The target is a retroviral aspartyl protease from Chamaesiphon, possibly a single domain of it.

Target sequence: MFHFKYVDLGAGLPPAPIVMLTVYPPEWERATTGELCYSCTAFLDTGSDCTLLPLEAISVLNLTTFKANAAIVGVGGGQMQGLGCYVDLGIGTRHFAAIRAYACGLENLNGHAIIGRDVLNQCLVEFDGLVGEVRL

Starting nanobody, numbered sequentially along the chain: EVQLVESGGGLVQTGGSLRLSCTASGSLSNFLMMGWYRQVPGTQYELVAGIRYDGSIRYEDSVKGRFTISRDNAKNTLYLQMNSLKPEDTGMYYCAGRLKKKTLLSWGQGTQVTVSS

Backbone model:
Amino acid sequence: MFHFKYVDLGAGLPPAPIVMLTVYPPEWERATTGELCYSCTAFLDTGSDCTLLPLEAISVLNLTTFKANAAIVGVGGGQMQGLGCYVDLGIGTRHFAAIRAYACGLENLNGHAIIGRDVLNQCLVEFDGLVGEVRL
Amino acid sequence: EVQLVESGGGLVQTGGSLRLSCTASGSLSNFLMMGWYRQVPGTQYELVAGIRYDGSIRYEDSVKGRFTISRDNAKNTLYLQMNSLKPEDTGMYYCAGRLKKKTLLSWGQGTQVTVSS
């Protein structure tokens, strides 16, 4: 298992399971983009149904996008516009292929991508608050 | 702007076949990639099959061996041959294409496929 230390958020907030995320174009788009990747930090968030990425990933990786029917995605009254895309993801030594993710502005992400249950349910993830680390 | 018009959907029994067609208003060579997406109402769009500019093809795992994507550049038409259809294949099927120098897919209006038990 690969591990990440929890990150100190300051302001009296508890440390958080924020990891390094590498985003790649999906296999079928790599012929058009070469070996590009996009790195960012990401919350591992069991409370999220889906994975959210910064919009910058689209332009950096030249990803194919589709409108995420904002009304469908934001059913709880959110009017958030998102762009759907497929990506591959790297977290530590783990690789996750063909993840259907949503890209949105960093102001809506508070500076970090969000890794939801679409990814987390594909492996054993240990959230160890006693030592302040996450392992997967 | 490009227009994509689908046809060929309909009602079919389990085990049956349909062929979807998508005619573009311009040359297919204008697309970096084209594909078929499907949606059951109230759910997310899912890529079913795609074909890239270089002829590379991708299928979603649940349709491999049953569906075949192809194109006829002379007719500006993309096809999806769907064999051995299952009720789980029911949904609205959309032709989509990515024009060169864009990231956002262009979409057709969709054609309904319904597979009865």

All structures here are modeled, so every effect on binding is a prediction rather than a measurement.

## Mutant 1

The threonine 103 to glycine mutant is compared with the starting design, the first incumbent, and its predicted binding is worse. In CDR3, Thr103 packs against the target's helical Ile58 and hydrogen-bonds through its backbone to target Thr65. The mutant has no reliable pose, perhaps because glycine gives up the packing and loosens that backbone.

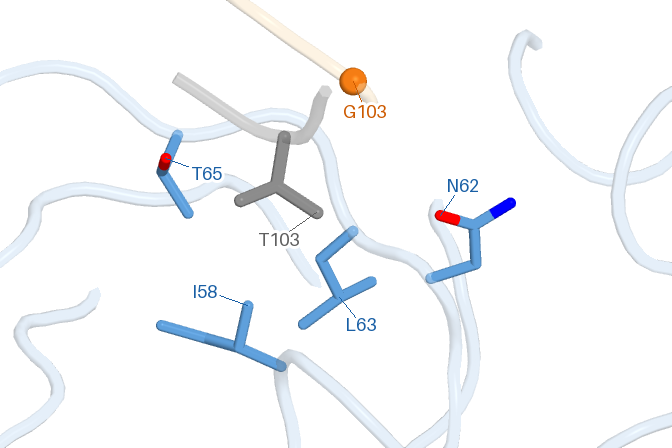
Threonine 103 to glycine, overlaid on the earlier pose near target Ile58 and Thr65, with the old side chain gray, the new one orange and target residues blue. Each close-up shows one of several predicted models, with close polar atoms joined by dashes; the text follows the consensus of the predictions, so the two can differ.

## Mutant 2

With methionine 33 to tyrosine, predicted binding goes down. Met33, in CDR1, rests against target Thr64, whereas the mutant cannot be placed with confidence. A rigid ring may fit poorly where a flexible chain can adapt.

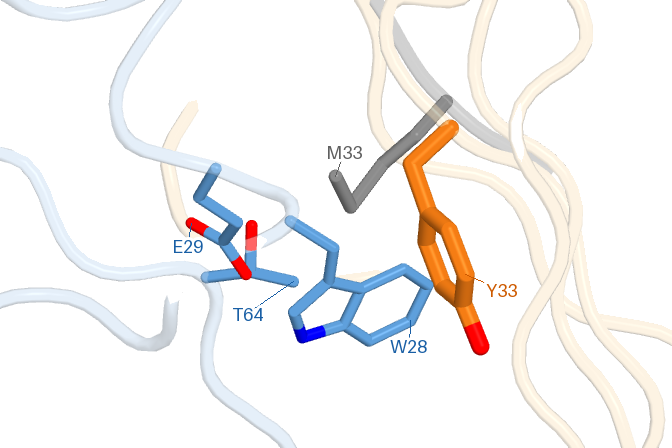
Methionine 33 to tyrosine, with target Trp28, Glu29 and Thr64.

## Mutant 3

The arginine 98 to tryptophan mutant shows reduced binding in the model. CDR3's Arg98 lies against target Asn62 and Thr64, hydrogen-bonding to both side chains and to the Asn62 backbone. No dependable pose emerges with tryptophan, whose single donor probably cannot replace this network.

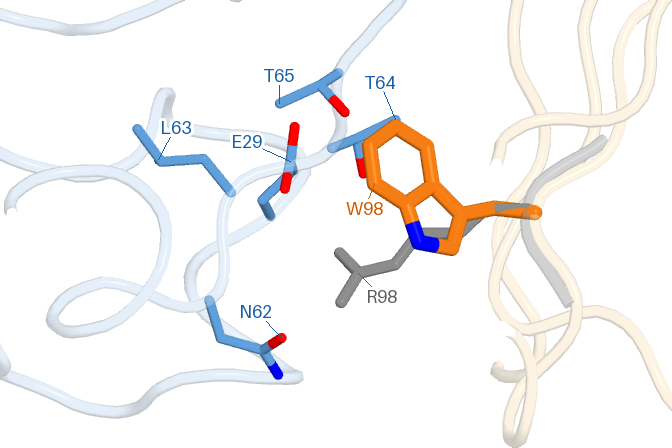
Arginine 98 to tryptophan, overlaid on the earlier pose near target Asn62 and Thr64.

## Mutant 4

Set against the incumbent, leucine 105 to phenylalanine is predicted to bind worse. Leu105, in CDR3, touches target Thr64 and Phe66 and pairs its backbone with that of Thr65. The mutant's placement is uncertain, and the larger ring may crowd this pairing.

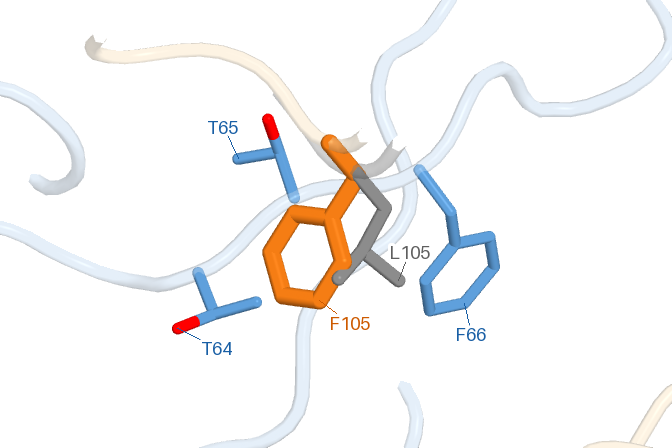
Leucine 105 to phenylalanine, overlaid on the earlier pose near target Thr64, Thr65 and Phe66.

## Mutant 5

When arginine 58 to phenylalanine is combined with threonine 103 to isoleucine, computed binding falls. The binder's Arg58, in CDR2, forms a salt bridge with target Glu27 and leans on Trp28. The changes remove that charge and the hydroxyl at 103, but the mutant yields no trustworthy pose and neither can be blamed alone.

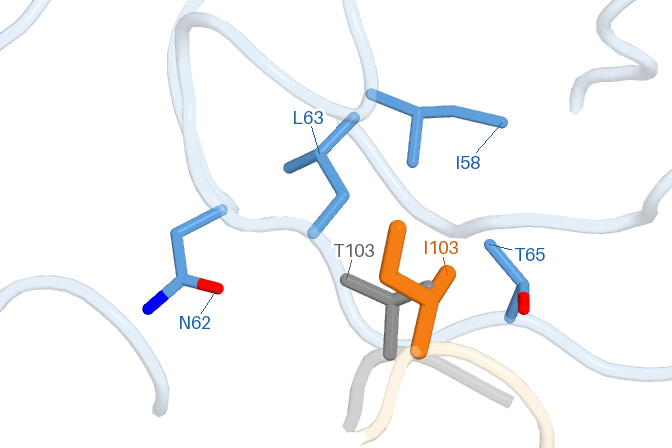
Threonine 103 to isoleucine, with target Ile58, Leu63 and Thr65.

## Mutant 6

A mutant carrying arginine 52 to isoleucine, arginine 58 to isoleucine and threonine 103 to isoleucine shows weaker predicted binding. CDR2's Arg52 packs on target Trp28 and hydrogen-bonds to its backbone. Isoleucine side chains can supply neither that bond nor the salt bridge to target Glu27. The pose is unresolved, as is each change's share in the loss.

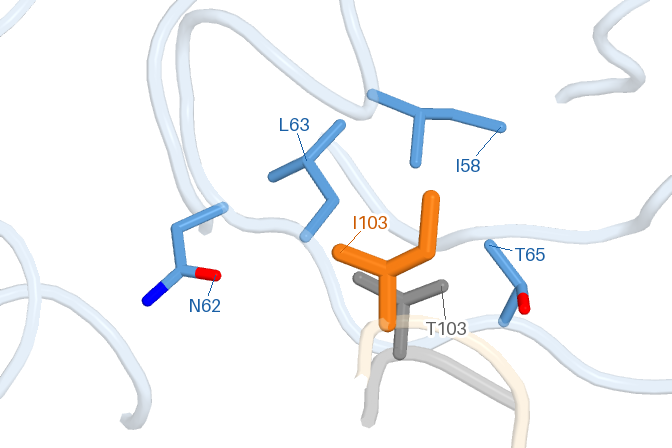
Threonine 103 to isoleucine in the triple mutant, with target Ile58, Asn62 and Thr65.

## Mutant 7

The threonine 103 to aspartate mutant is judged worse than the incumbent in predicted binding. It has no convincing pose, and a charge plausibly suits the hydrophobic target Ile58 poorly. With glycine also unfavorable, threonine's compact, uncharged branch appears useful here.

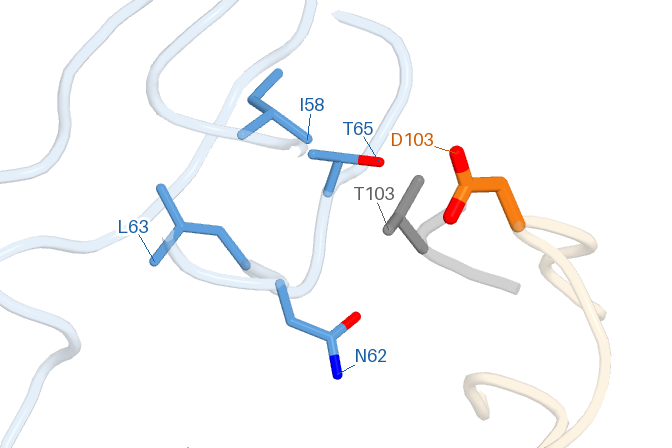
Threonine 103 to aspartate, overlaid on the earlier pose near target Ile58 and Thr65.

## Mutant 8

With arginine 58 to tyrosine, predicted binding goes up, and this mutant becomes the incumbent. Tyr58 gives up the salt bridge to target Glu27 but packs against both Trp28 and Ala98, suggesting that a ring serves this patch better than a charge. The earlier phenylalanine came with a second change, so it does not show that the hydroxyl matters.

The binder's framework contacts also shift. Tyr37 meets target Phe66, and Thr43 and Gln44 reach target Asn69, while Gln44 and Tyr45 let go of target Arg100.

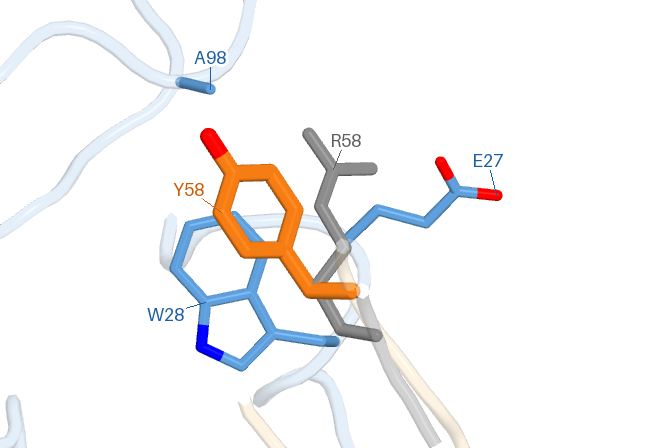
Arginine 58 to tyrosine, with target Glu27, Trp28 and Ala98.

## Mutant 9

The leucine 105 to threonine mutant shows sharply reduced binding in the model. The incumbent's Leu105 packs against target Thr64 and Thr65 and keeps its backbone bond to Thr65. With threonine, no pose is credible. Lost packing may matter in this particular background, but the contacts do not explain so large a drop.

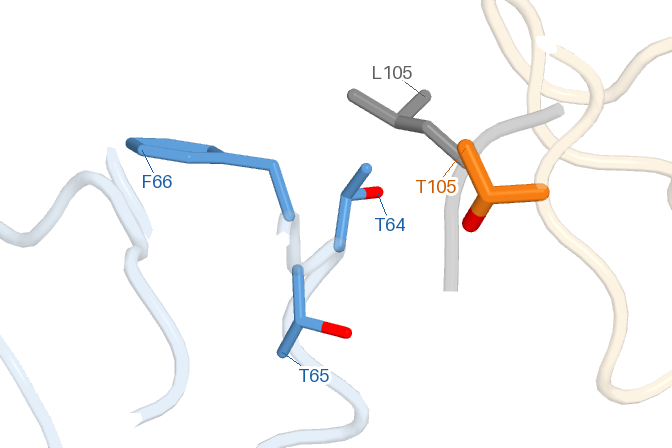
Leucine 105 to threonine, overlaid on the earlier pose near target Thr64, Thr65 and Phe66.

## Mutant 10

Compared with the incumbent, arginine 52 to serine is predicted to bind better, and it is carried forward. Serine loses arginine's packing on target Trp28 and Glu29 but preserves the hydrogen bond to the Trp28 backbone. The binder's Tyr53 now touches target Ala31 and bonds to its backbone, and Ser56 meets target Trp28. A smaller donor may let CDR2 settle closer.

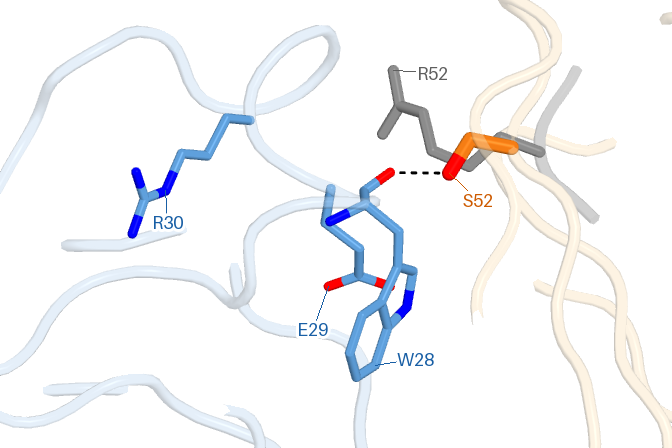
Arginine 52 to serine, with target Trp28, Glu29 and Arg30.

## Mutant 11

With tyrosine 53 to phenylalanine, serine 56 to arginine and leucine 105 to isoleucine together, computed binding rises, and all three are retained. Phe53 loses tyrosine's contacts with target Ala31 and Thr32 and finds no lasting replacement. Arg56 stays against target Trp28 and adds a hydrogen bond to the Glu27 backbone.

Ile105 keeps the backbone pairing, while its packing moves from target Thr64 and Thr65 to Thr65 and Phe66. The binder also gains a Leu104 backbone bond to target Thr65 and a Tyr45 contact with target Asn69. Arginine's longer reach may help, but no change is isolated.

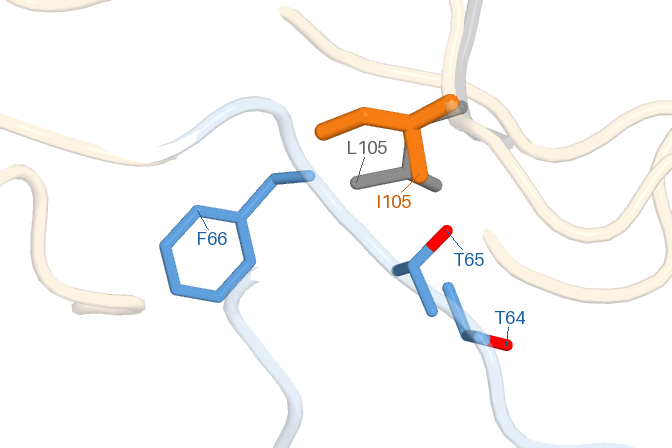
Leucine 105 to isoleucine, with target Thr64, Thr65 and Phe66.

## Mutant 12

The mutant combining leucine 99 to proline with isoleucine 105 to threonine shows improved predicted binding and replaces the incumbent. Neither residue at 99 holds a stable target contact. Thr105 keeps the backbone pairing with target Thr65 and trades isoleucine's packing for a side-chain hydrogen bond to that same backbone. The binder's Met33 gains contact with target Glu29.

Threonine at 105 was strongly unfavorable in mutant 9, so its value seems to depend on context. Proline may stiffen CDR3 into a suitable shape, although the intervening CDR2 changes could also contribute.

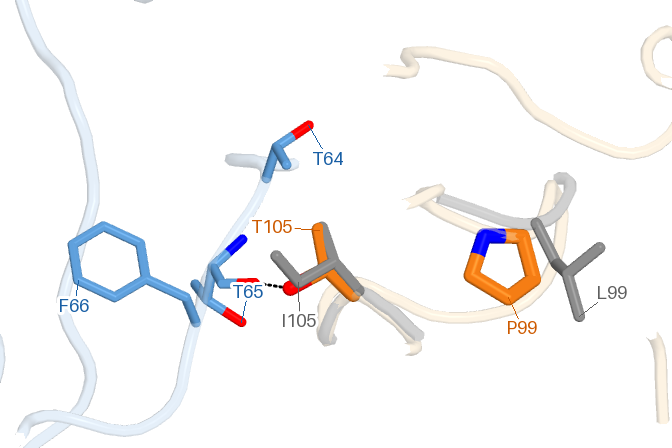
Isoleucine 105 to threonine and leucine 99 to proline, with target Thr64, Thr65 and Phe66.

## Mutant 13

Against the incumbent, leucine 104 to glycine is predicted to bind far worse. CDR3's Leu104 lies across target Thr65, Phe66 and Lys67, and its backbone bonds to Thr65. The mutant lacks a reliable pose, probably because glycine removes this broad contact and adds flexibility.

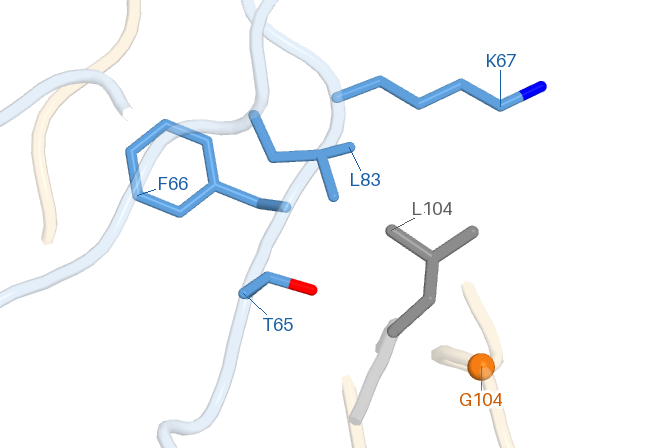
Leucine 104 to glycine, overlaid on the earlier pose near target Thr65, Phe66, Lys67 and Leu83.

## Mutant 14

With methionine 33 to proline, arginine 56 to serine and threonine 105 to leucine, predicted binding drops steeply. Pro33 still touches target Glu29. Ser56 only grazes target Trp28 and loses both the backbone bond and the salt bridge that Arg56 now makes with Glu27. Leu105 keeps the backbone pairing and packs on target Thr64 and Phe66, but cannot make threonine's extra hydrogen bond.

Elsewhere in the binder, Ser52 swaps its bond to target Trp28 for packing, and Tyr37 and Tyr45 release target Phe66 and Asn69. Leu32 and Asp54 gain contacts with target Thr32 and Ala31, respectively. The lost polar bonds are a plausible cause, though the three changes cannot be separated.

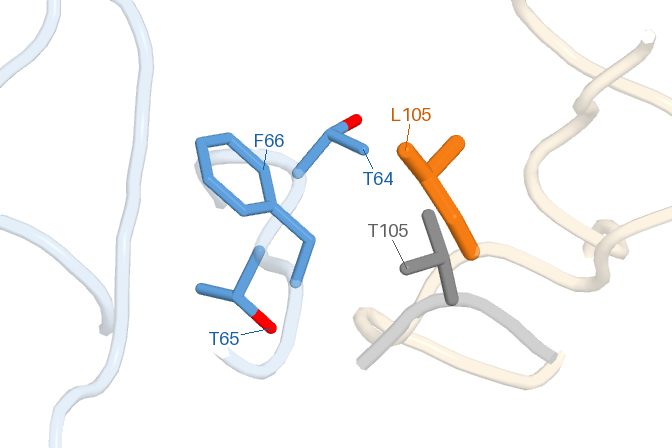
Threonine 105 to leucine, with target Thr64, Thr65 and Phe66.

## Mutant 15

The aspartate 54 to phenylalanine mutant shows greatly reduced binding in the model. Asp54, in CDR2, has no persistent target contact, and the mutant cannot be positioned confidently, so contacts do not explain the result. Aspartate may support the loop's shape.

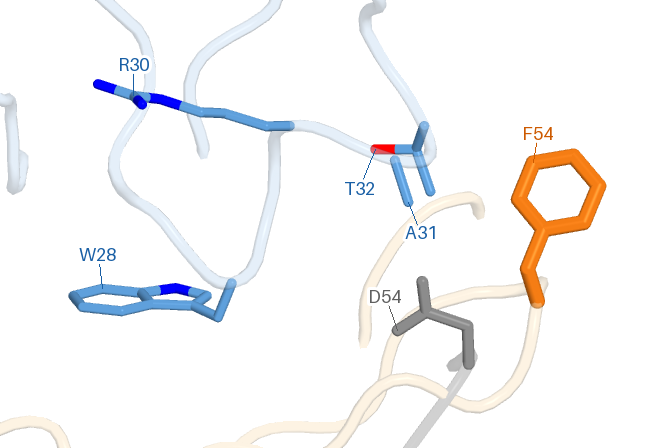
Aspartate 54 to phenylalanine, with target Trp28, Arg30, Ala31 and Thr32.

## What the predictions favor

The best design is mutant 12, which has a confidently modeled interface and is predicted to bind far better than the start. It carries Ser52, Phe53, Arg56, Tyr58, Pro99 and Thr105.

Final sequence: EVQLVESGGGLVQTGGSLRLSCTASGSLSNFLMMGWYRQVPGTQYELVAGISFDGRIYYEDSVKGRFTISRDNAKNTLYLQMNSLKPEDTGMYYCAGRPKKKTLTSWGQGTQVTVSS

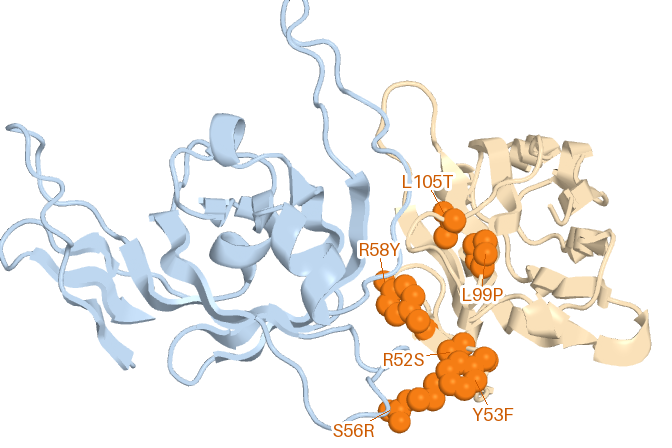
The final complex, with the target pale blue, the binder pale orange and the side chains that differ from the start as orange spheres.

Along the target loop from Asn62 to Lys67, the predictions favor a CDR3 whose backbone bonds to Thr65. The binder's Arg98 supplies multiple hydrogen bonds, Thr103 offers a compact branch to target Ile58, and Leu104 provides hydrophobic cover. Threonine at 105 is favored only in the later background, with Pro99 and the revised CDR2.

Around target Glu27 and Trp28, they favor a small donor at binder position 52, an aromatic ring at 58 and, less certainly, a long cationic side chain at 56. The unmutated framework completes the interface: Tyr37, Tyr45 and Trp107 meet target Phe66, Leu47 lies against target Trp28 and Tyr86, and Glu46 forms a salt bridge with target Arg100.

The predictions argue against glycine at binder positions 103 and 104, aspartate at 103, and the aromatic replacements tried at 33, 54, 98 and 105.